Mutating a nanobody against a Mycolicibacterium DUF3060 protein

The target is a DUF3060 domain-containing protein from Mycolicibacterium: MIRKAWGTALVAGLLTVPLTVGAPHAAAVNDDTHIVGTGITQTLDCHGGTLFVNGSGNTVTAFGTCWAVSVQGSSNTIIADTIVNDVTAYGFNQTVLFHNGDPALIDVGHQLGLGNRLNRIP

The starting nanobody, numbered sequentially along its chain: QVQLVESGGGLVQPGRSLRLSCAASGYISSNSVRAWYRQAPGKQRELVASIFVFDFTEYADSVKGRFTISRDNGKNTVYLQMNSLKPEDTAVYYCNVLVGDYWGQGTQVTVSS

Co-folded model of the target and the binder:
């Protein structure tokens, strides 16, 4: 019997100001958010962390500030408010759009000859 | 630098099974997607199966239910179990590691009466 592995959709934490974690070196409250799946539609707040998207056909709207966005797979669409440090796309037919910030744009995939679209928008 | 070597291809009759292997030499991040692509004569290369973090998998519609991608991180190897093979599965099969965009040289699968 062959079982298809079904993925666990990881739901981003909406709130993650921890917490009074008394971390001495700094206490930046950053949650990294993982979206893993096929065809997920999700709205979330990055809370200053990194958004990781793994899969195909996912649509993510990220309000607030993301440190970075990393996308692996194909045909994912991410629309962010602010991205600070970088956008990295692995794979093809990916779209990452953002209103604010001046992140490095790192496009490392053109498998099947289908490009990625990493753009600032008004 | 990573080198990928596919094995397990061959000539088989329709309805039979093959298991492809893709062994990697060198470091591959555990977060990198590993995938199988195929290219039939006269066709564009197409994505067949992918395995992501947490063993999340995706398949092309044409192979769902027949093919299974898996991995053994201890052996640094990715597999494609291909069941119920059809003539339209005839192609060169390539493994890919997405981060770094590494490719193997390919292994031929021929499904013919």

All structures and binding effects here are computed, not measured, and may be mistaken.

Will L98K and D101N, both in CDR3, let the binder engage the target more strongly? Result: no, it is predicted to bind far less strongly. In the starting design, Leu98 rests against the target's Gln72, Tyr90 and Gly91, and Asp101 hydrogen-bonds to its Gln111. The variant has no reliable binding pose, perhaps because charged lysine suits the leucine's site poorly. The start remains the working design.

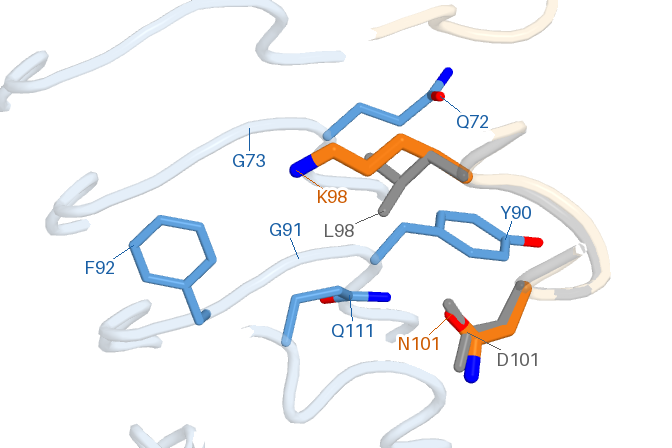
L98K and D101N overlaid on the earlier pose near Gln72, Tyr90 and Gln111, with old side chains gray, new ones orange and target residues blue. Dashes in these pictures mark polar contacts in a single prediction; only those that persist from model to model count as bonds in the text.

If we introduced F52N and F56L in CDR2, should we expect the binder to improve? Result: no, expect a steep decline. Binder Phe52 covers target Asn54, Gly55 and Gly73, while Phe56 lies on Val36 and Gly37. Glycines leave backbone exposed for flat rings to rest on, so losing the rings may explain why the variant finds no convincing placement.

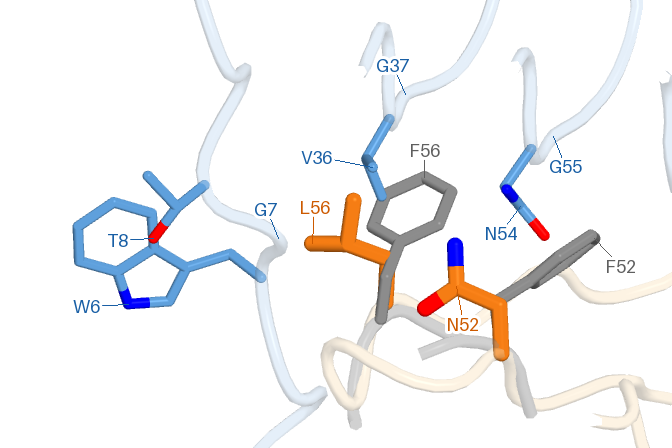
F52N and F56L overlaid near target Val36, Gly37, Asn54 and Gly55.

Is the CDR2 variant with V53L and T57Q a stronger or weaker binder than the working design? Result: much weaker, by prediction. Val53 sits against the target's Asn54, whereas the longer leucine only grazes its His34 and Val36. Position 57 makes no lasting contact either way, so a poorer fit at 53 is a plausible cause.

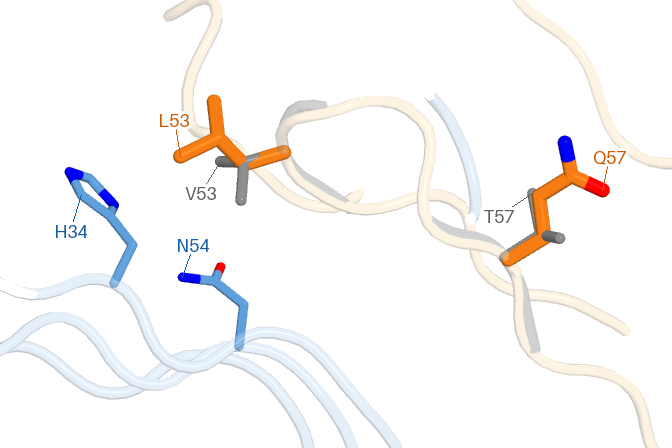
V53L and T57Q, with the old binder overlaid on the new pose, near target His34 and Asn54.

Is binding enhanced by F56L with E58Q, also in CDR2? Result: no, predicted binding is greatly diminished. Binder Glu58 lies against target Gly55 and Ser56, hydrogen-bonding to Thr38 and to the side chain and backbone of Ser56. Glutamine lacks the charge that probably strengthens those bonds, but the ring at 56 goes too, and either loss could leave the pose as uncertain as it is.

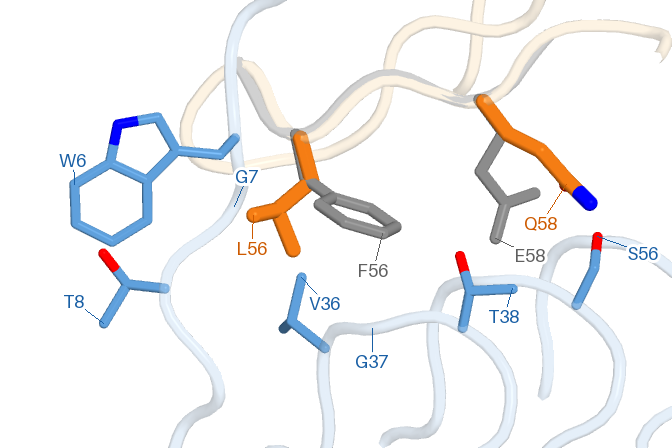
F56L and E58Q overlaid near target Val36, Gly37, Thr38 and Ser56.

Suppose someone swapped in T57R in CDR2 and D101G in CDR3. Would that be an upgrade? Result: no, a predicted downgrade. Arg57, like the threonine, forms no stable contact. Gly101 has no side chain to keep the hydrogen bond to target Gln111 and merely brushes it. The binder shifts, and its framework residues Arg45 and Trp103 lose contact with target Leu112 and Gln111, respectively.

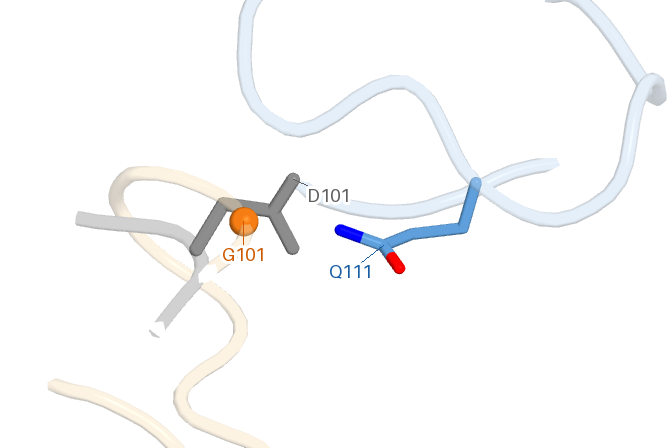
D101G beside target Gln111.

How do F54W and F56M in CDR2 affect binding? Result: unfavourably, with a large predicted loss. The binder's Phe54 and Phe56 both lean on target Val36. Tryptophan adds bulk and methionine replaces a rigid ring with a flexible chain. No dependable pose emerges, suggesting that hydrophobic character alone is not enough here.

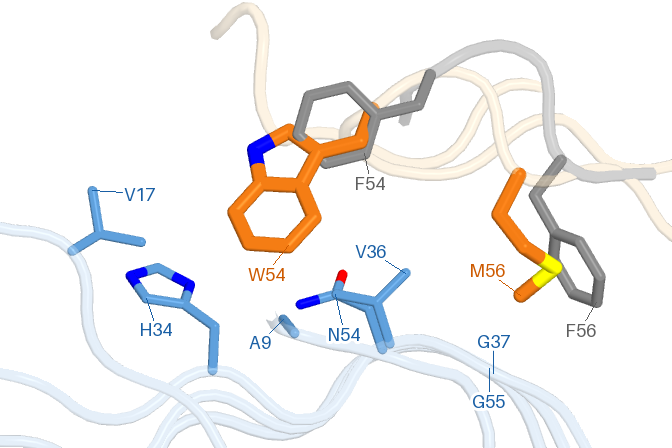
F54W and F56M near target Val36, Gly37 and Asn54.

Will L98E and V99F in CDR3 let the binder engage the target more strongly? Result: no, far less strongly in the prediction. Leu98 and Val99 both press on target Tyr90, and the variant cannot be placed with confidence. A carboxylate may be costly to bury against that ring, or phenylalanine may be too big for the valine's spot.

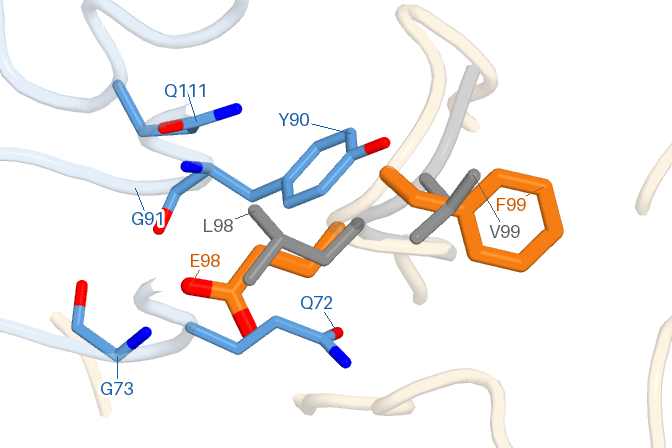
L98E and V99F overlaid near target Gln72, Tyr90 and Gly91.

If we introduced F56I and E58S in CDR2, should we expect an improvement? Result: no, expect a sharp decline. The pose is again unresolved. Branched isoleucine probably covers target Val36 and Gly37 less well than a ring, and serine is likely too short to reproduce the glutamate's bonds to Thr38 and Ser56.

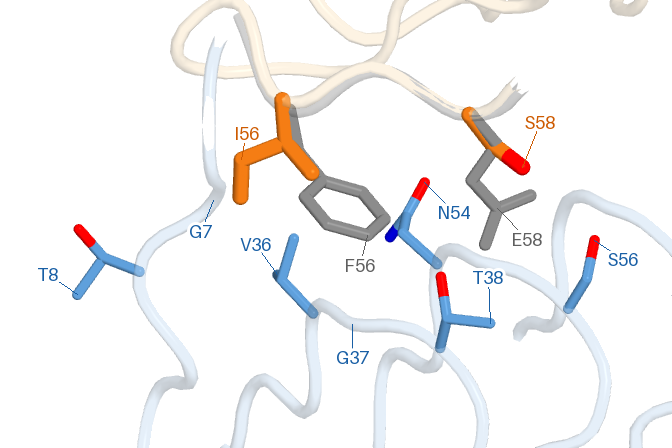
F56I and E58S overlaid near target Val36, Gly37, Thr38 and Ser56.

Is the variant with V33T in CDR1 and F56Y in CDR2 stronger or weaker than the working design? Result: stronger, by prediction. Val33 touches target Gln72 and bonds to it through its own backbone. Thr33 keeps that bond and adds a hydrogen bond from its side chain. Tyr56 stays on target Val36 and Gly37 and gains hydrogen bonds to the side chain and backbone of Thr38, although binder Trp103 loses contact with Gln111. Each mutation adds a hydroxyl while preserving shape, and either or both may account for the gain. This becomes the working design.

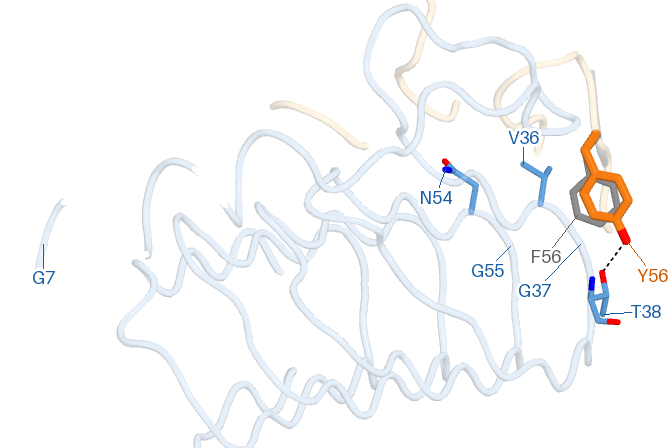
F56Y near target Val36, Gly37 and Thr38.

Is binding enhanced by F52S and E58Y in CDR2? Result: no, it is predicted to be greatly diminished. No trustworthy pose remains. Serine probably leaves target Asn54, Gly55 and Gly73 uncovered, and a bulky tyrosine may not fit where Glu58 nestles against Thr38 and Ser56.

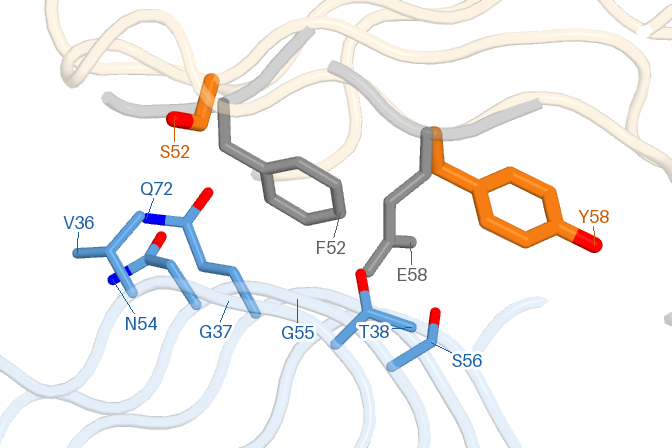
F52S and E58Y overlaid near target Thr38, Asn54, Gly55 and Ser56.

Suppose someone swapped in F52T and Y56R in CDR2. Would that be an upgrade? Result: no, a major predicted downgrade. The rings covering the target's Gly55 and Gly37 are both gone, and the placement becomes unreliable. Arginine can donate hydrogen bonds, but its flexible, charged side chain may not reproduce tyrosine's grip on Val36 and Thr38.

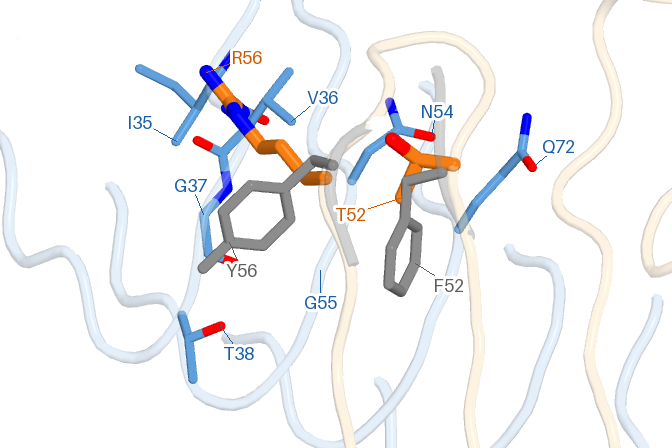
F52T and Y56R overlaid near target Val36, Gly37, Thr38 and Gly55.

What do L98Y and V99I in CDR3 do to binding? Result: they are favourable, and predicted binding improves. Tyr98 keeps the leucine's contacts with target Gln72, Tyr90 and Gly91, while giving up one with His110 seen in the working design. Ile99 still meets Tyr90 and now reaches Gln72, and binder Asp101 settles against target Val108. The larger, uncharged pair plausibly fills this patch better, though their contributions cannot be separated. Both mutations join the working design.

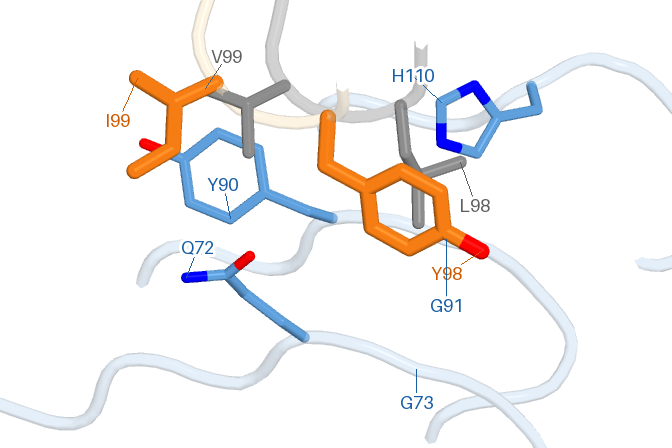
L98Y and V99I near target Gln72, Tyr90, Gly91 and His110.

Will Y56F in CDR2 and Y98R in CDR3 let the binder engage the target more strongly? Result: no, it is expected to bind far less strongly. The binder adopts a different pose, with neither position holding on to the target. Phe56 lacks the hydroxyl for target Thr38, but it served in the starting design, so suspicion falls more on placing charged arginine against target Tyr90.

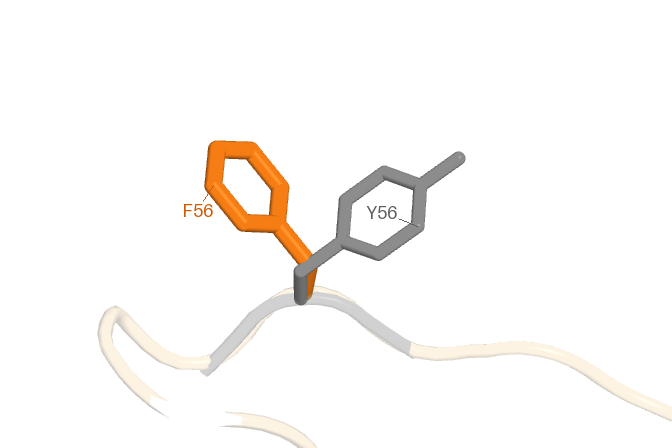
Y56F, with the old binder overlaid on the new pose and no target residue close enough to draw.

If we introduced E58H in CDR2 and D101V in CDR3, should we expect an improvement? Result: no, expect a large decline. Valine might seem a natural partner for target Val108, which Asp101 touches, yet the variant has no credible pose. Histidine may be unable to replace glutamate as an acceptor for target Thr38 and Ser56.

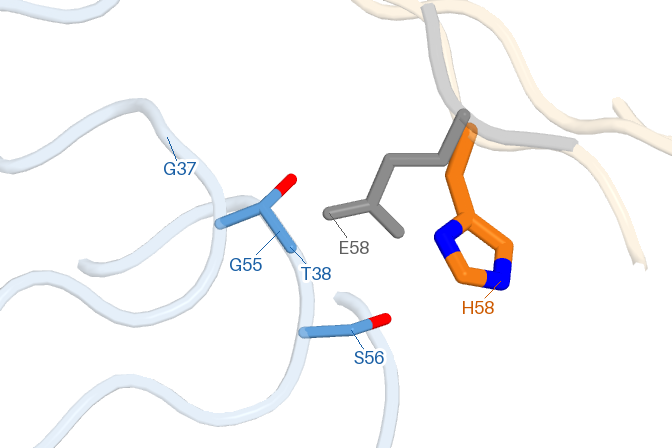
E58H overlaid near target Thr38, Gly55 and Ser56.

Is the variant with T33Y in CDR1 and Y56R in CDR2 stronger or weaker than the working design? Result: far weaker, by prediction. Compact Thr33 fits against target Gln72 and bonds to it, where tyrosine could cause crowding. Arginine again displaces the ring on target Val36 and Gly37, and either change might explain the indeterminate pose.

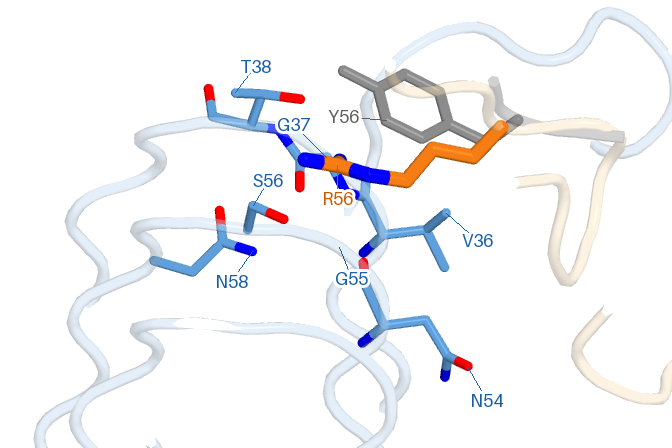
Y56R overlaid near target Val36, Gly37 and Thr38.

Is binding enhanced by F52H and F54Q in CDR2? Result: no, modelled binding is much diminished. No clear placement is found. Histidine offers a smaller, more polar ring to target Asn54, Gly55 and Gly73, and glutamine is probably a poorer partner than phenylalanine for target Val36.

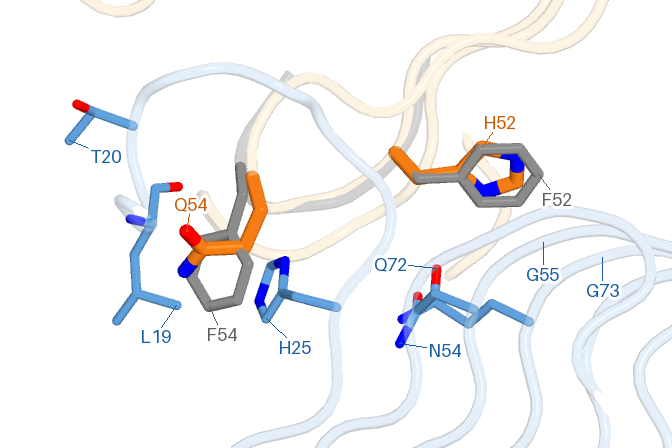
F52H and F54Q overlaid near target Asn54, Gly55 and Gly73.

Suppose someone swapped in F54H in CDR2 and Y98N in CDR3. Would that be an upgrade? Result: no, a severe predicted downgrade. Both mutations put smaller, more polar side chains where rings meet the target, at Val36 and around Tyr90. The lost nonpolar surface may be why the binder has no well-defined pose.

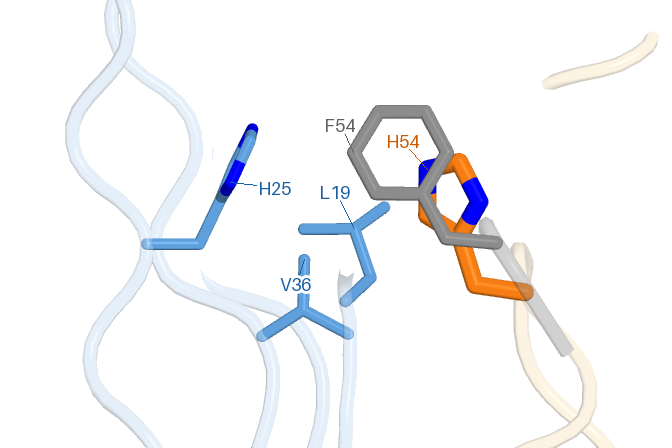
F54H near target Leu19, His25 and Val36.

The best design overall carries V33T, F56Y, L98Y and V99I. It has a confidently modelled interface and is predicted to bind far better than the start.

Its sequence: QVQLVESGGGLVQPGRSLRLSCAASGYISSNSTRAWYRQAPGKQRELVASIFVFDYTEYADSVKGRFTISRDNGKNTVYLQMNSLKPEDTAVYYCNVYIGDYWGQGTQVTVSS

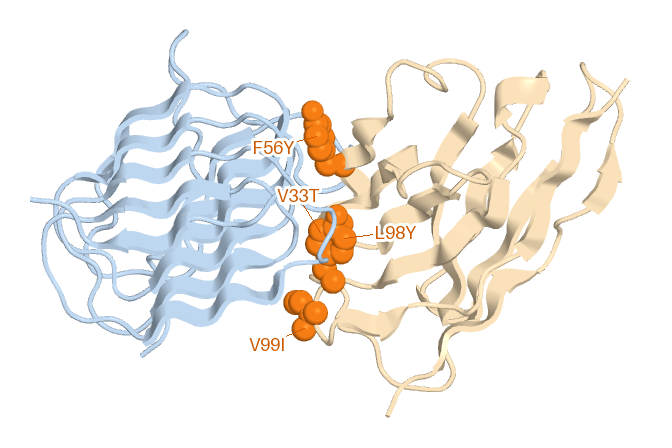
The final complex, with the target pale blue, the binder pale orange and side chains that differ from the start as orange spheres.

The predictions favor aromatic rings over the target's glycine-rich strands and loops: binder Phe52 on Asn54, Gly55 and Gly73, Phe54 on Val36, and Tyr56 on Val36 and Gly37, with compact Val53 between them. They also favor well-placed hydrogen bonds, from Tyr56 to target Thr38, from Glu58 to Thr38 and Ser56, and from Thr33 and the Asn31 backbone to Gln72. The target's Gln72 and Tyr90 patch appears to suit sizeable, uncharged side chains such as Tyr98 and Ile99. Binder Asp101 adds contact with target Val108, and framework residues Tyr37, Arg45 and Leu47 cover the area around Phe92 and Leu112.

The predictions argue against giving up the CDR2 phenylalanines or tyrosine for smaller, more polar or flexible side chains, replacing Glu58, or putting a charge at position 98. Extra bulk at 33, 53 or 54 also looks risky. Because every variant changes a pair of residues, these single-position preferences are inferences, but the pattern favors keeping existing contacts and extending them modestly.